# Replacing residues in a minibinder against a sulfatase-modifying factor-like domain

The target is a sulfatase-modifying factor enzyme-like domain-containing protein, and the sequence used may be just one of its domains. Its site consists mostly of loops around a short helical segment, with nonpolar side chains flanked by charged and polar ones. The binder is a helical miniprotein of 69 residues.

Target: MTIKIEMVEIPASQDQGISSFKIGKYTITQAQYEAVIGTNPSHFQGNPQNPVESVSYDDAQVFCQKLSQITGKTYRLPTEAEWEYACRAGTTTKYYFGDDVNQLEDYAWYCGNSEGTTHPVGLKLSNAWGLYDMHGNVWEWCIDKCLRGGSWGDIPYFCRSVISDDFGHGDSLNTLGFRVVCDN

Starting binder: MIGYEDLTPELKEDIKEFIEGGDESNPKSILEALNSEKEKDREEGEEYYYKFKDRFPKRLRELFEEILE

Folding the sequences together gives this model.
């Protein structure tokens, strides 16, 4: 078993009441998902380093449970607060690079540049803490059943750090994946 | 103001099928920007509606043009 999920250590935030934790450097890839679950539900196949998508909230939870059993660690979905804190990496701007939407194409896959599909994780620039694709590519499930980050099909508005949505609640969409956190 | 939750089941299904078809734009994304209290956000929604409007089915175009009127 050779499942590797790269993690970034996130410091505690006294202001937000968030304990330190580790968060995935990338969204869960199709290769990682298949290694844990045994199948690949994704719509956009061809490159196993594309994010897994077409997963429900329950699918993401089962992934975390199985990964935890395999590794002996406690993996879970982030809370919205954890997700946003990690995404911002200390910023208060619309995006972790600032407010200039013209820079979004350097950091994100969104409707302006994605050509209608997901792309391999980590091809765009990271935030200050080394996290990739927290703007765009796929919406990301949080434990509260809300979605964060926007997707390959969304306009810049939905890719902003503060934007939360519950559009995919109960559904499995080709715009919708997840990343994991691990308690310290 | 007409948000996603106010849409008929038919319009919600149009949006879902459009997304699942792998098109370059998500009409829900545009709709929610048009509902923002901030003028700059509504302007972004309008810009992207006109950029992608020829890809939308007639029922969705009619919705957006009603909102923009």
């Amino acid at each position: 078993m050779t499942i590797k999920i790269e993690m970034v250590e996130i410091p505690a935030s006294q202001d937000q009441g968030i304990s330190s934790f580790k968060i995935g450097k990338y969204t869960i890839t199709q290769a990682q998902y298949e290694a844990v679950i045994g199948t690949n539900p994704s719509h956009f196949q061809g490159n196993p380093q594309n994010p897994v998508e077409s997963v429900s909230y329950d699918d993401a939870q089962v992934f975390c449970q199985k990964l935890s059993q395999i590794t002996g660690k406690t993996y879970r979905l982030p809370t919205e607060a954890e997700w946003e804190y990690a995404c911002r990496a200390g910023t208060t701007t619309k995006y972790y690079f600032g407010d200039d939407v013209n820079q979004l194409e350097d950091y994100a896959w969104y409707c302006g540049n994605s050509e209608g599909t997901t792309h391999p994780v980590g091809l765009k620039l990271s935030n200050a803490w080394g996290l990739y694709d927290m703007h765009g590519n796929v919406w990301e499930w949080c434990i509260d059943k809300c979605l964060r980050g926007g997707s390959w099909g969304d306009i810049p508005y939905f890719c902003r750090s503060v934007i939360s949505d519950d559009f995919g609640h109960g559904d499995s969409l080709n715009t919708l994946g997840f990343r994991v956190v691990c308690d310290n | 103001m007409i948000g996603y939750e106010d849409l008929t089941p038919e319009l919600k299904e149009d949006i879902k099928e459009f997304i699942e078809g792998g098109d370059e734009s998500n009409p829900k994304s545009i709709l929610e920007a048009l509902n923002s209290e901030k003028e700059k956000d509504r302007e972004e929604g309008e810009e992207y509606y006109y950029k992608f409007k020829d890809r939308f089915p007639k029922r969705l175009r009619e919705l957006f043009e009603e909102i923009l009127e």

Initially, the binder's helix 1 meets target Leu173 and Asn174, and the following loop meets Gly153 and Asp154. Helices 2 and 3 cover the target's hydrophobic stretch of Ile155, Pro156, Tyr157 and Phe158.

All structures here are predictions, and the binding outcomes are computed from their interfaces, not measured. Each step makes replacements in the best binder so far, called the reference, and is compared with it.

## Step 1: Y48L

Y48L ranks far worse. In helix 3, binder Tyr48 rests against target Cys111, Ile155 and Pro156, whereas the leucine variant cannot be placed reliably. Leucine is hydrophobic too, but probably cannot span this patch as an aromatic ring does.

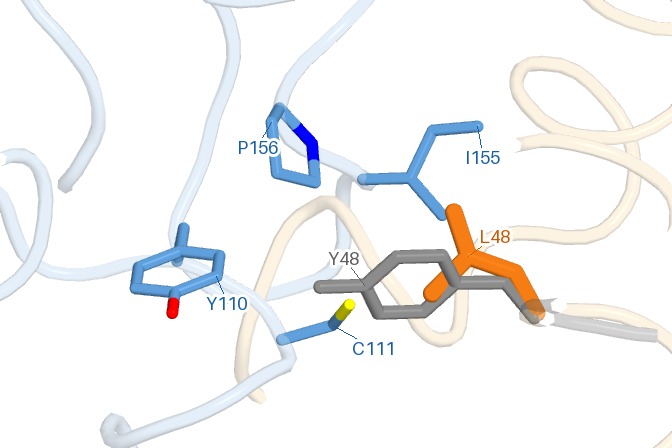
Y48L overlaid on the reference pose, with the old side chain gray, the new one orange, and target Cys111, Ile155 and Pro156 blue. These views use one predicted model apiece and draw its polar contacts as dashes; the text follows the consensus of the predictions, so the two can differ.

## Step 2: Y4I+E44Y

Y4I+E44Y is a far poorer predicted binder. Binder Tyr4 only grazes target Phe167, but Glu44 in helix 3 lies along target Ile155 to Tyr157 and hydrogen-bonds to the Tyr157 backbone. Losing that carboxylate may explain why no dependable pose emerges, although neither replacement is isolated.

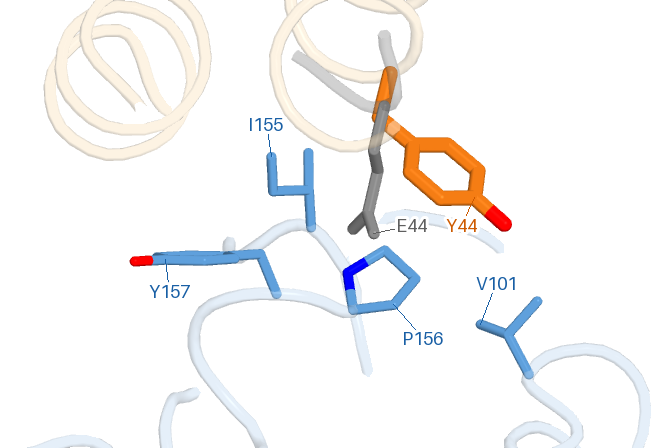
E44Y beside target Ile155, Pro156 and Tyr157.

## Step 3: D23E+N26D+F52Y

D23E+N26D+F52Y is predicted to bind far more weakly. In the reference, loop residue Asp23 hardly reaches the target, Phe52 touches target Cys111, and Asn26 hydrogen-bonds to target Gly153 and Asp154. The variant's placement is uncertain, but an aspartate at 26 could repel Asp154.

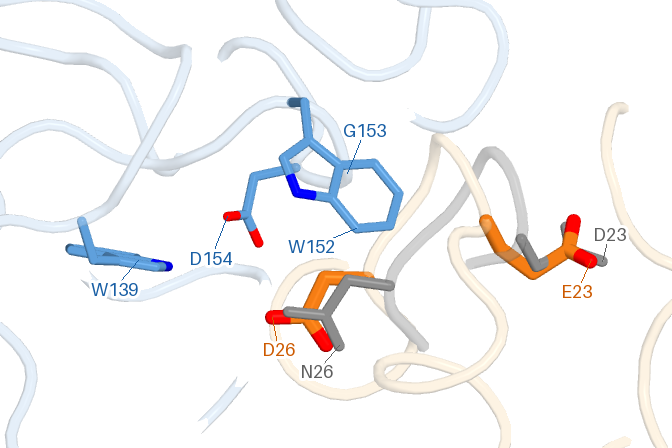
N26D and D23E overlaid on the reference pose, near target Trp152, Gly153 and Asp154.

## Step 4: K16M+E24M+E44D

K16M+E24M+E44D ranks far worse and yields no trustworthy complex. Beforehand, binder Lys16 brushes target Leu173, and Glu24 lies against target Glu115. Aspartate keeps the charge at 44 but may be too short to reach the target's Tyr157 backbone; the methionines could also contribute.

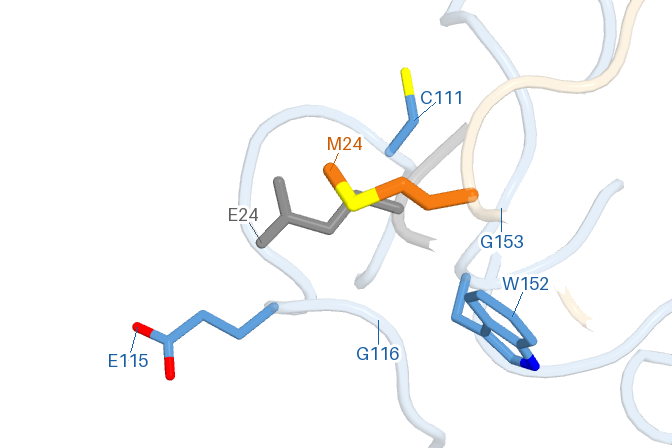
E24M near target Glu115, Gly116 and Trp152.

## Step 5: N26S+E32V

N26S+E32V is a poorer predicted binder, with an unsettled pose. Serine may fall short of the hydrogen bond from Asn26 to target Asp154. Valine, which suits helices less well, may also miss the contact that Glu32 in helix 2 makes with target Phe158.

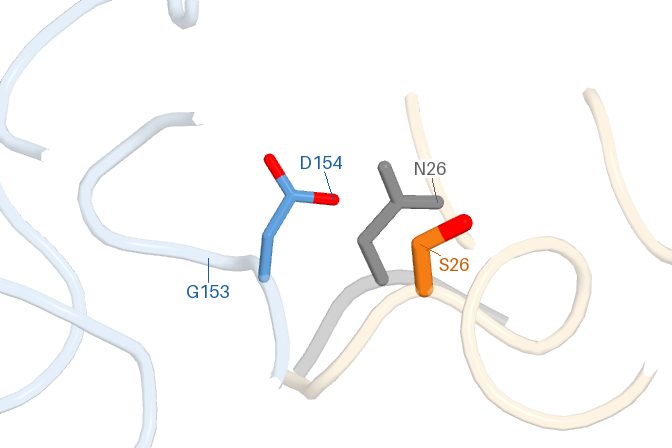
N26S beside target Gly153 and Asp154.

## Step 6: I19H+E24V+E44I

With I19H+E24V+E44I, the design ranks far worse. Binder Ile19 bonds to target Asn174 through its backbone, which histidine could in principle preserve, but isoleucine cannot replace the polar tip of Glu44. With no reliable pose, that loss is only a suspected cause.

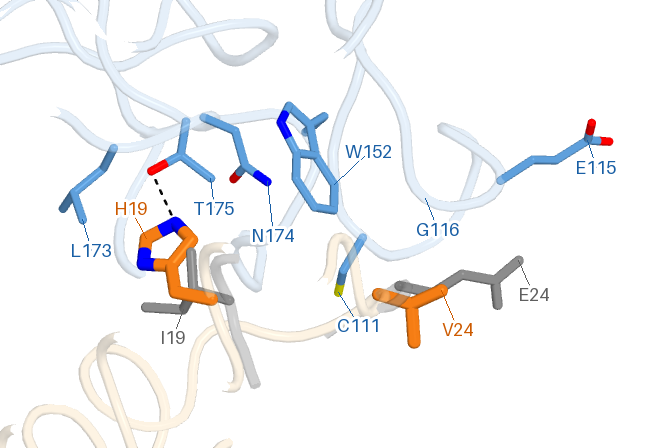
I19H and E24V near target Glu115, Trp152 and Asn174.

## Step 7: Y4H+A33V

Y4H+A33V is predicted to bind far more weakly. Binder Tyr4 is peripheral, whereas Ala33 in helix 2 sits directly against target Tyr157. A branched valine may crowd that ring, though the new arrangement is too uncertain to confirm this.

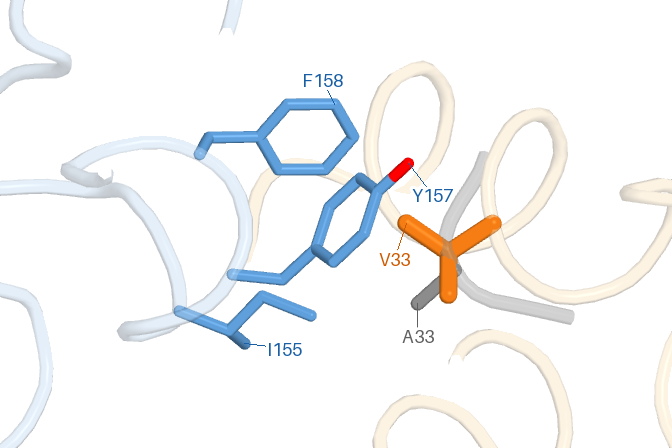
A33V beside target Ile155, Tyr157 and Phe158.

## Step 8: E32F+A33I

E32F+A33I ranks far worse and cannot be positioned convincingly. The original residues touch target Phe158 and Tyr157, respectively. Hydrophobic groups often suit aromatic partners, but there may be no room for them here, particularly at position 33.

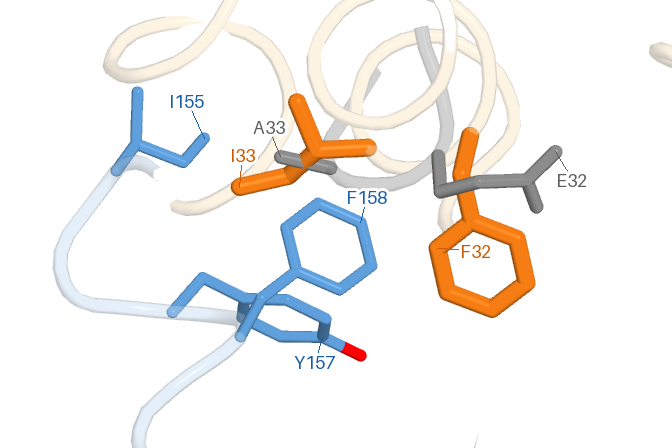
E32F and A33I beside target Tyr157 and Phe158.

## Step 9: Y4L+E24F

Y4L+E24F is a poorer predicted binder, so the starting design remains the reference. Leu4 makes no lasting contact, and Phe24 trades the contact with target Glu115 for a glancing approach to Gly116 and Trp152. The new ring apparently finds little surface to bury.

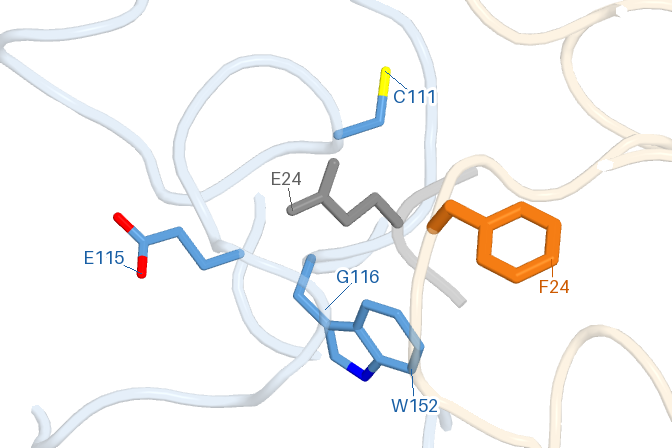
E24F near target Glu115, Gly116 and Trp152.

## Step 10: S25A+K40E

S25A+K40E ranks better and becomes the reference. Loop residue Ser25 only skims target Cys111 and Gly153, whereas the less polar Ala25 settles against Cys111. In helix 3, Lys40 has no stable partner, but Glu40 forms a salt bridge with target Lys94. Either new interaction could account for the gain.

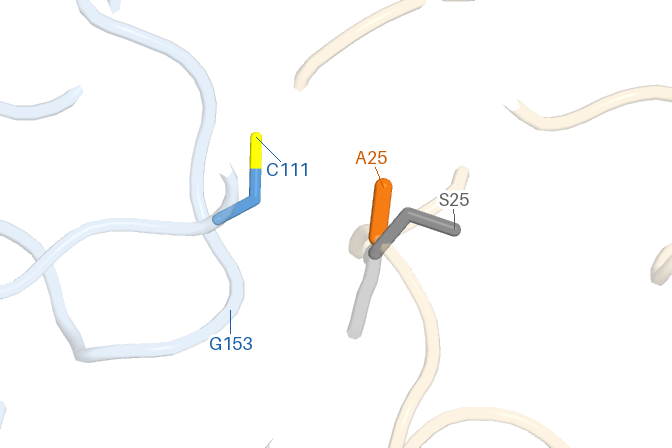
S25A beside target Cys111 and Gly153.

## Step 11: E24A+Y50E

E24A+Y50E is predicted to bind more tightly and is carried forward. Residue 24 has only marginal contact before and after, near target Gly153, and residue 50 has no persistent contact. Binder Glu20 gains a hydrogen bond to the backbone of target Asn174, so the benefit may be indirect.

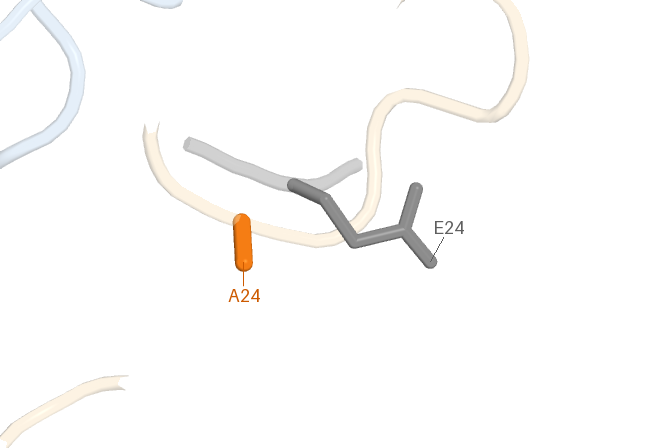
E24A, with no target residue close enough to be drawn.

## Step 12: E20D+Y48L

E20D+Y48L ranks far worse, leaving the pose undetermined. Shortening Glu20 in helix 1 may disturb its contacts with target Leu173 and Asn174. However, Y48L alone causes a large drop in step 1, so removing the ring is probably sufficient.

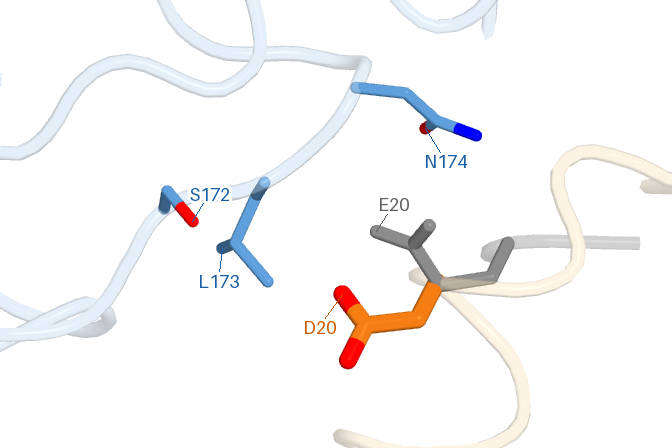
E20D beside target Ser172, Leu173 and Asn174.

## Step 13: I15F+E20W+A25V

I15F+E20W+A25V ranks about the same and is not kept. Trp20 gives up the hydrogen bonds to target Asn174, Val25 still meets target Cys111, and position 15 stays off the interface. Binder Ile19 shifts from target Phe167 to Trp152. The Glu20 bonds may be dispensable, or their loss may be offset.

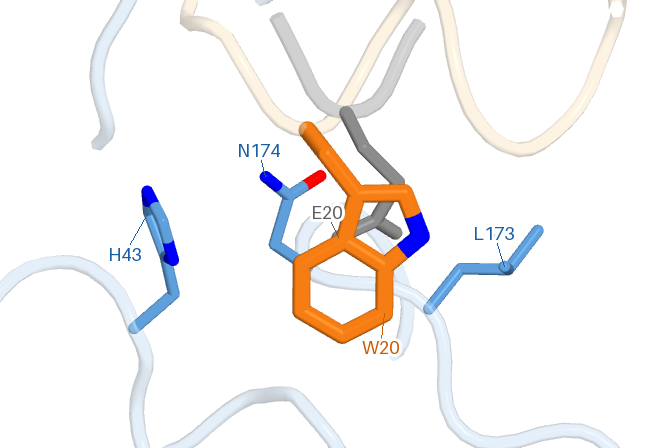
E20W near target His43, Leu173 and Asn174.

## Step 14: E32Q+D41Y+E44W

E32Q+D41Y+E44W is predicted to bind more weakly. Gln32 keeps the contact with target Phe158. In the reference, Asp41 and Glu44 both form salt bridges with target Arg160. Their aromatic successors still touch target Tyr157, and Tyr41 hydrogen-bonds to Arg160, but the salt bridges and the bond to the Tyr157 backbone disappear. Added bulk seems a poor exchange for charge pairing.

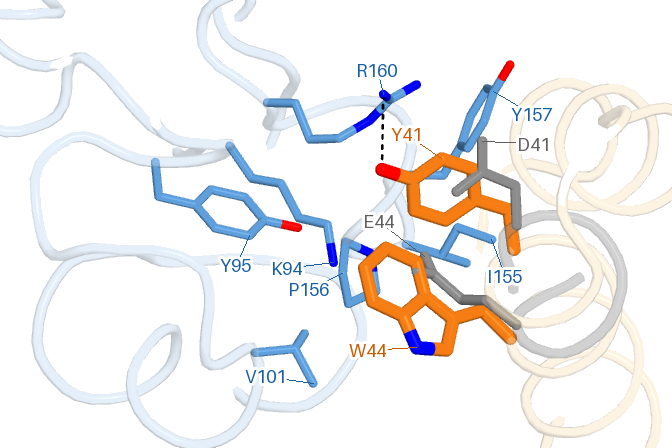
D41Y and E44W near target Lys94, Val101, Tyr157 and Arg160.

## Step 15: D23E

D23E is a better predicted binder and becomes the reference. Neither acid engages the target consistently from this loop position, so contacts do not explain the gain. The result suggests that the drop in step 3 arises from N26D, F52Y or both.

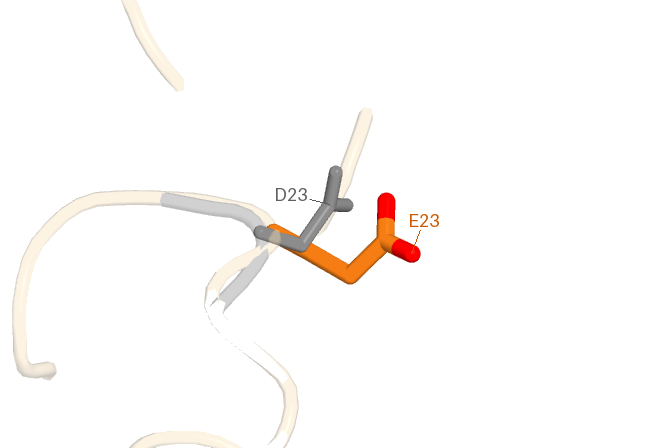
D23E, with no target residue within drawing range.

## Step 16: E46R

E46R leaves the ranking essentially unchanged, and the reference stands. This helix 3 position has no regular target partner with either charge. Elsewhere, binder Glu5 comes near the similarly charged target Asp166, without an evident net cost.

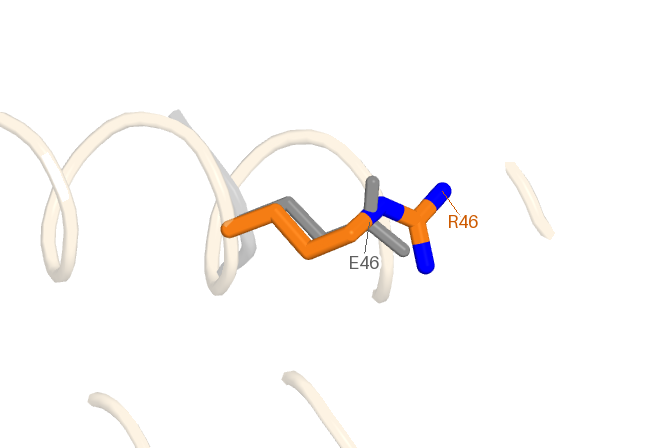
E46R, with no target residue near enough to show.

## Step 17: G21S+E46R+E65D

G21S+E46R+E65D ranks better and is adopted. These positions, in helices 1, 3 and 4, make no sustained target contact before or after, and binder Ser29 loses its packing against target Ile155. The contacts offer no explanation, although the neutral result for E46R alone points toward its companions or the combination.

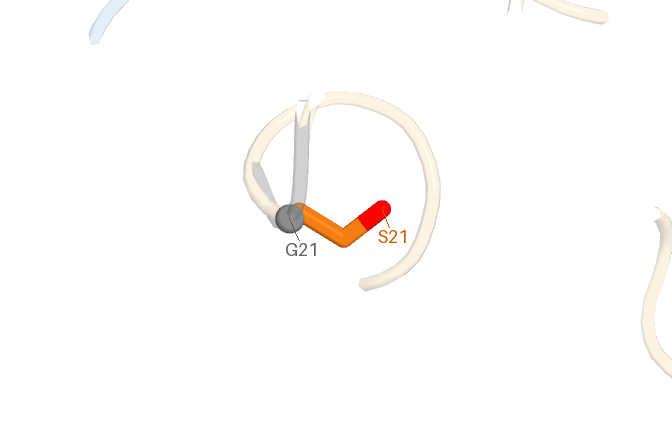
G21S, with no target residue close enough to appear.

## The resulting design

The best design comes from step 17 and carries G21S+D23E+E24A+S25A+K40E+E46R+Y50E+E65D. It ranks far better than the start, and its interface is predicted with confidence.

Final binder: MIGYEDLTPELKEDIKEFIESGEAANPKSILEALNSEKEEDREEGREYYEKFKDRFPKRLRELFDEILE

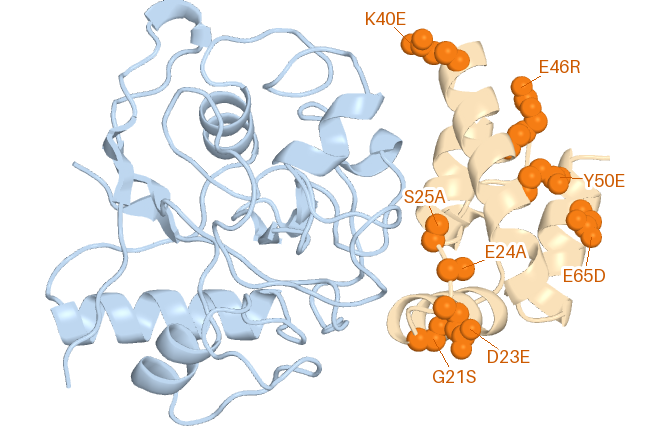
The final complex, with the target pale blue, the binder pale orange, and side chains that differ from the start as orange spheres.

## What this target wants from a binder

The predictions favor preserving the fit around target Ile155 to Phe158. The clearest case is aromatic Tyr48, which spans target Cys111, Ile155 and Pro156. Combined replacements also suggest keeping a small Ala33 against target Tyr157 and the neutral amide of Asn26 beside target Asp154.

Around this center, the predictions favor complementary charges. Binder Asp41 and Glu44 pair with target Arg160, and Glu40 with target Lys94, while binder Lys28 and Lys16 pair with target Asp165 and Asp171, respectively. Glutamate appears especially suited to position 44, since every variant replacing it ranks worse.

The changes to avoid are leucine at 48 and, less certainly, branched bulk at 33 or the loss of Asn26 or Glu44. Predicted gains come instead at the margins, with glutamate at 23 and with combinations that place alanine at 24 and 25.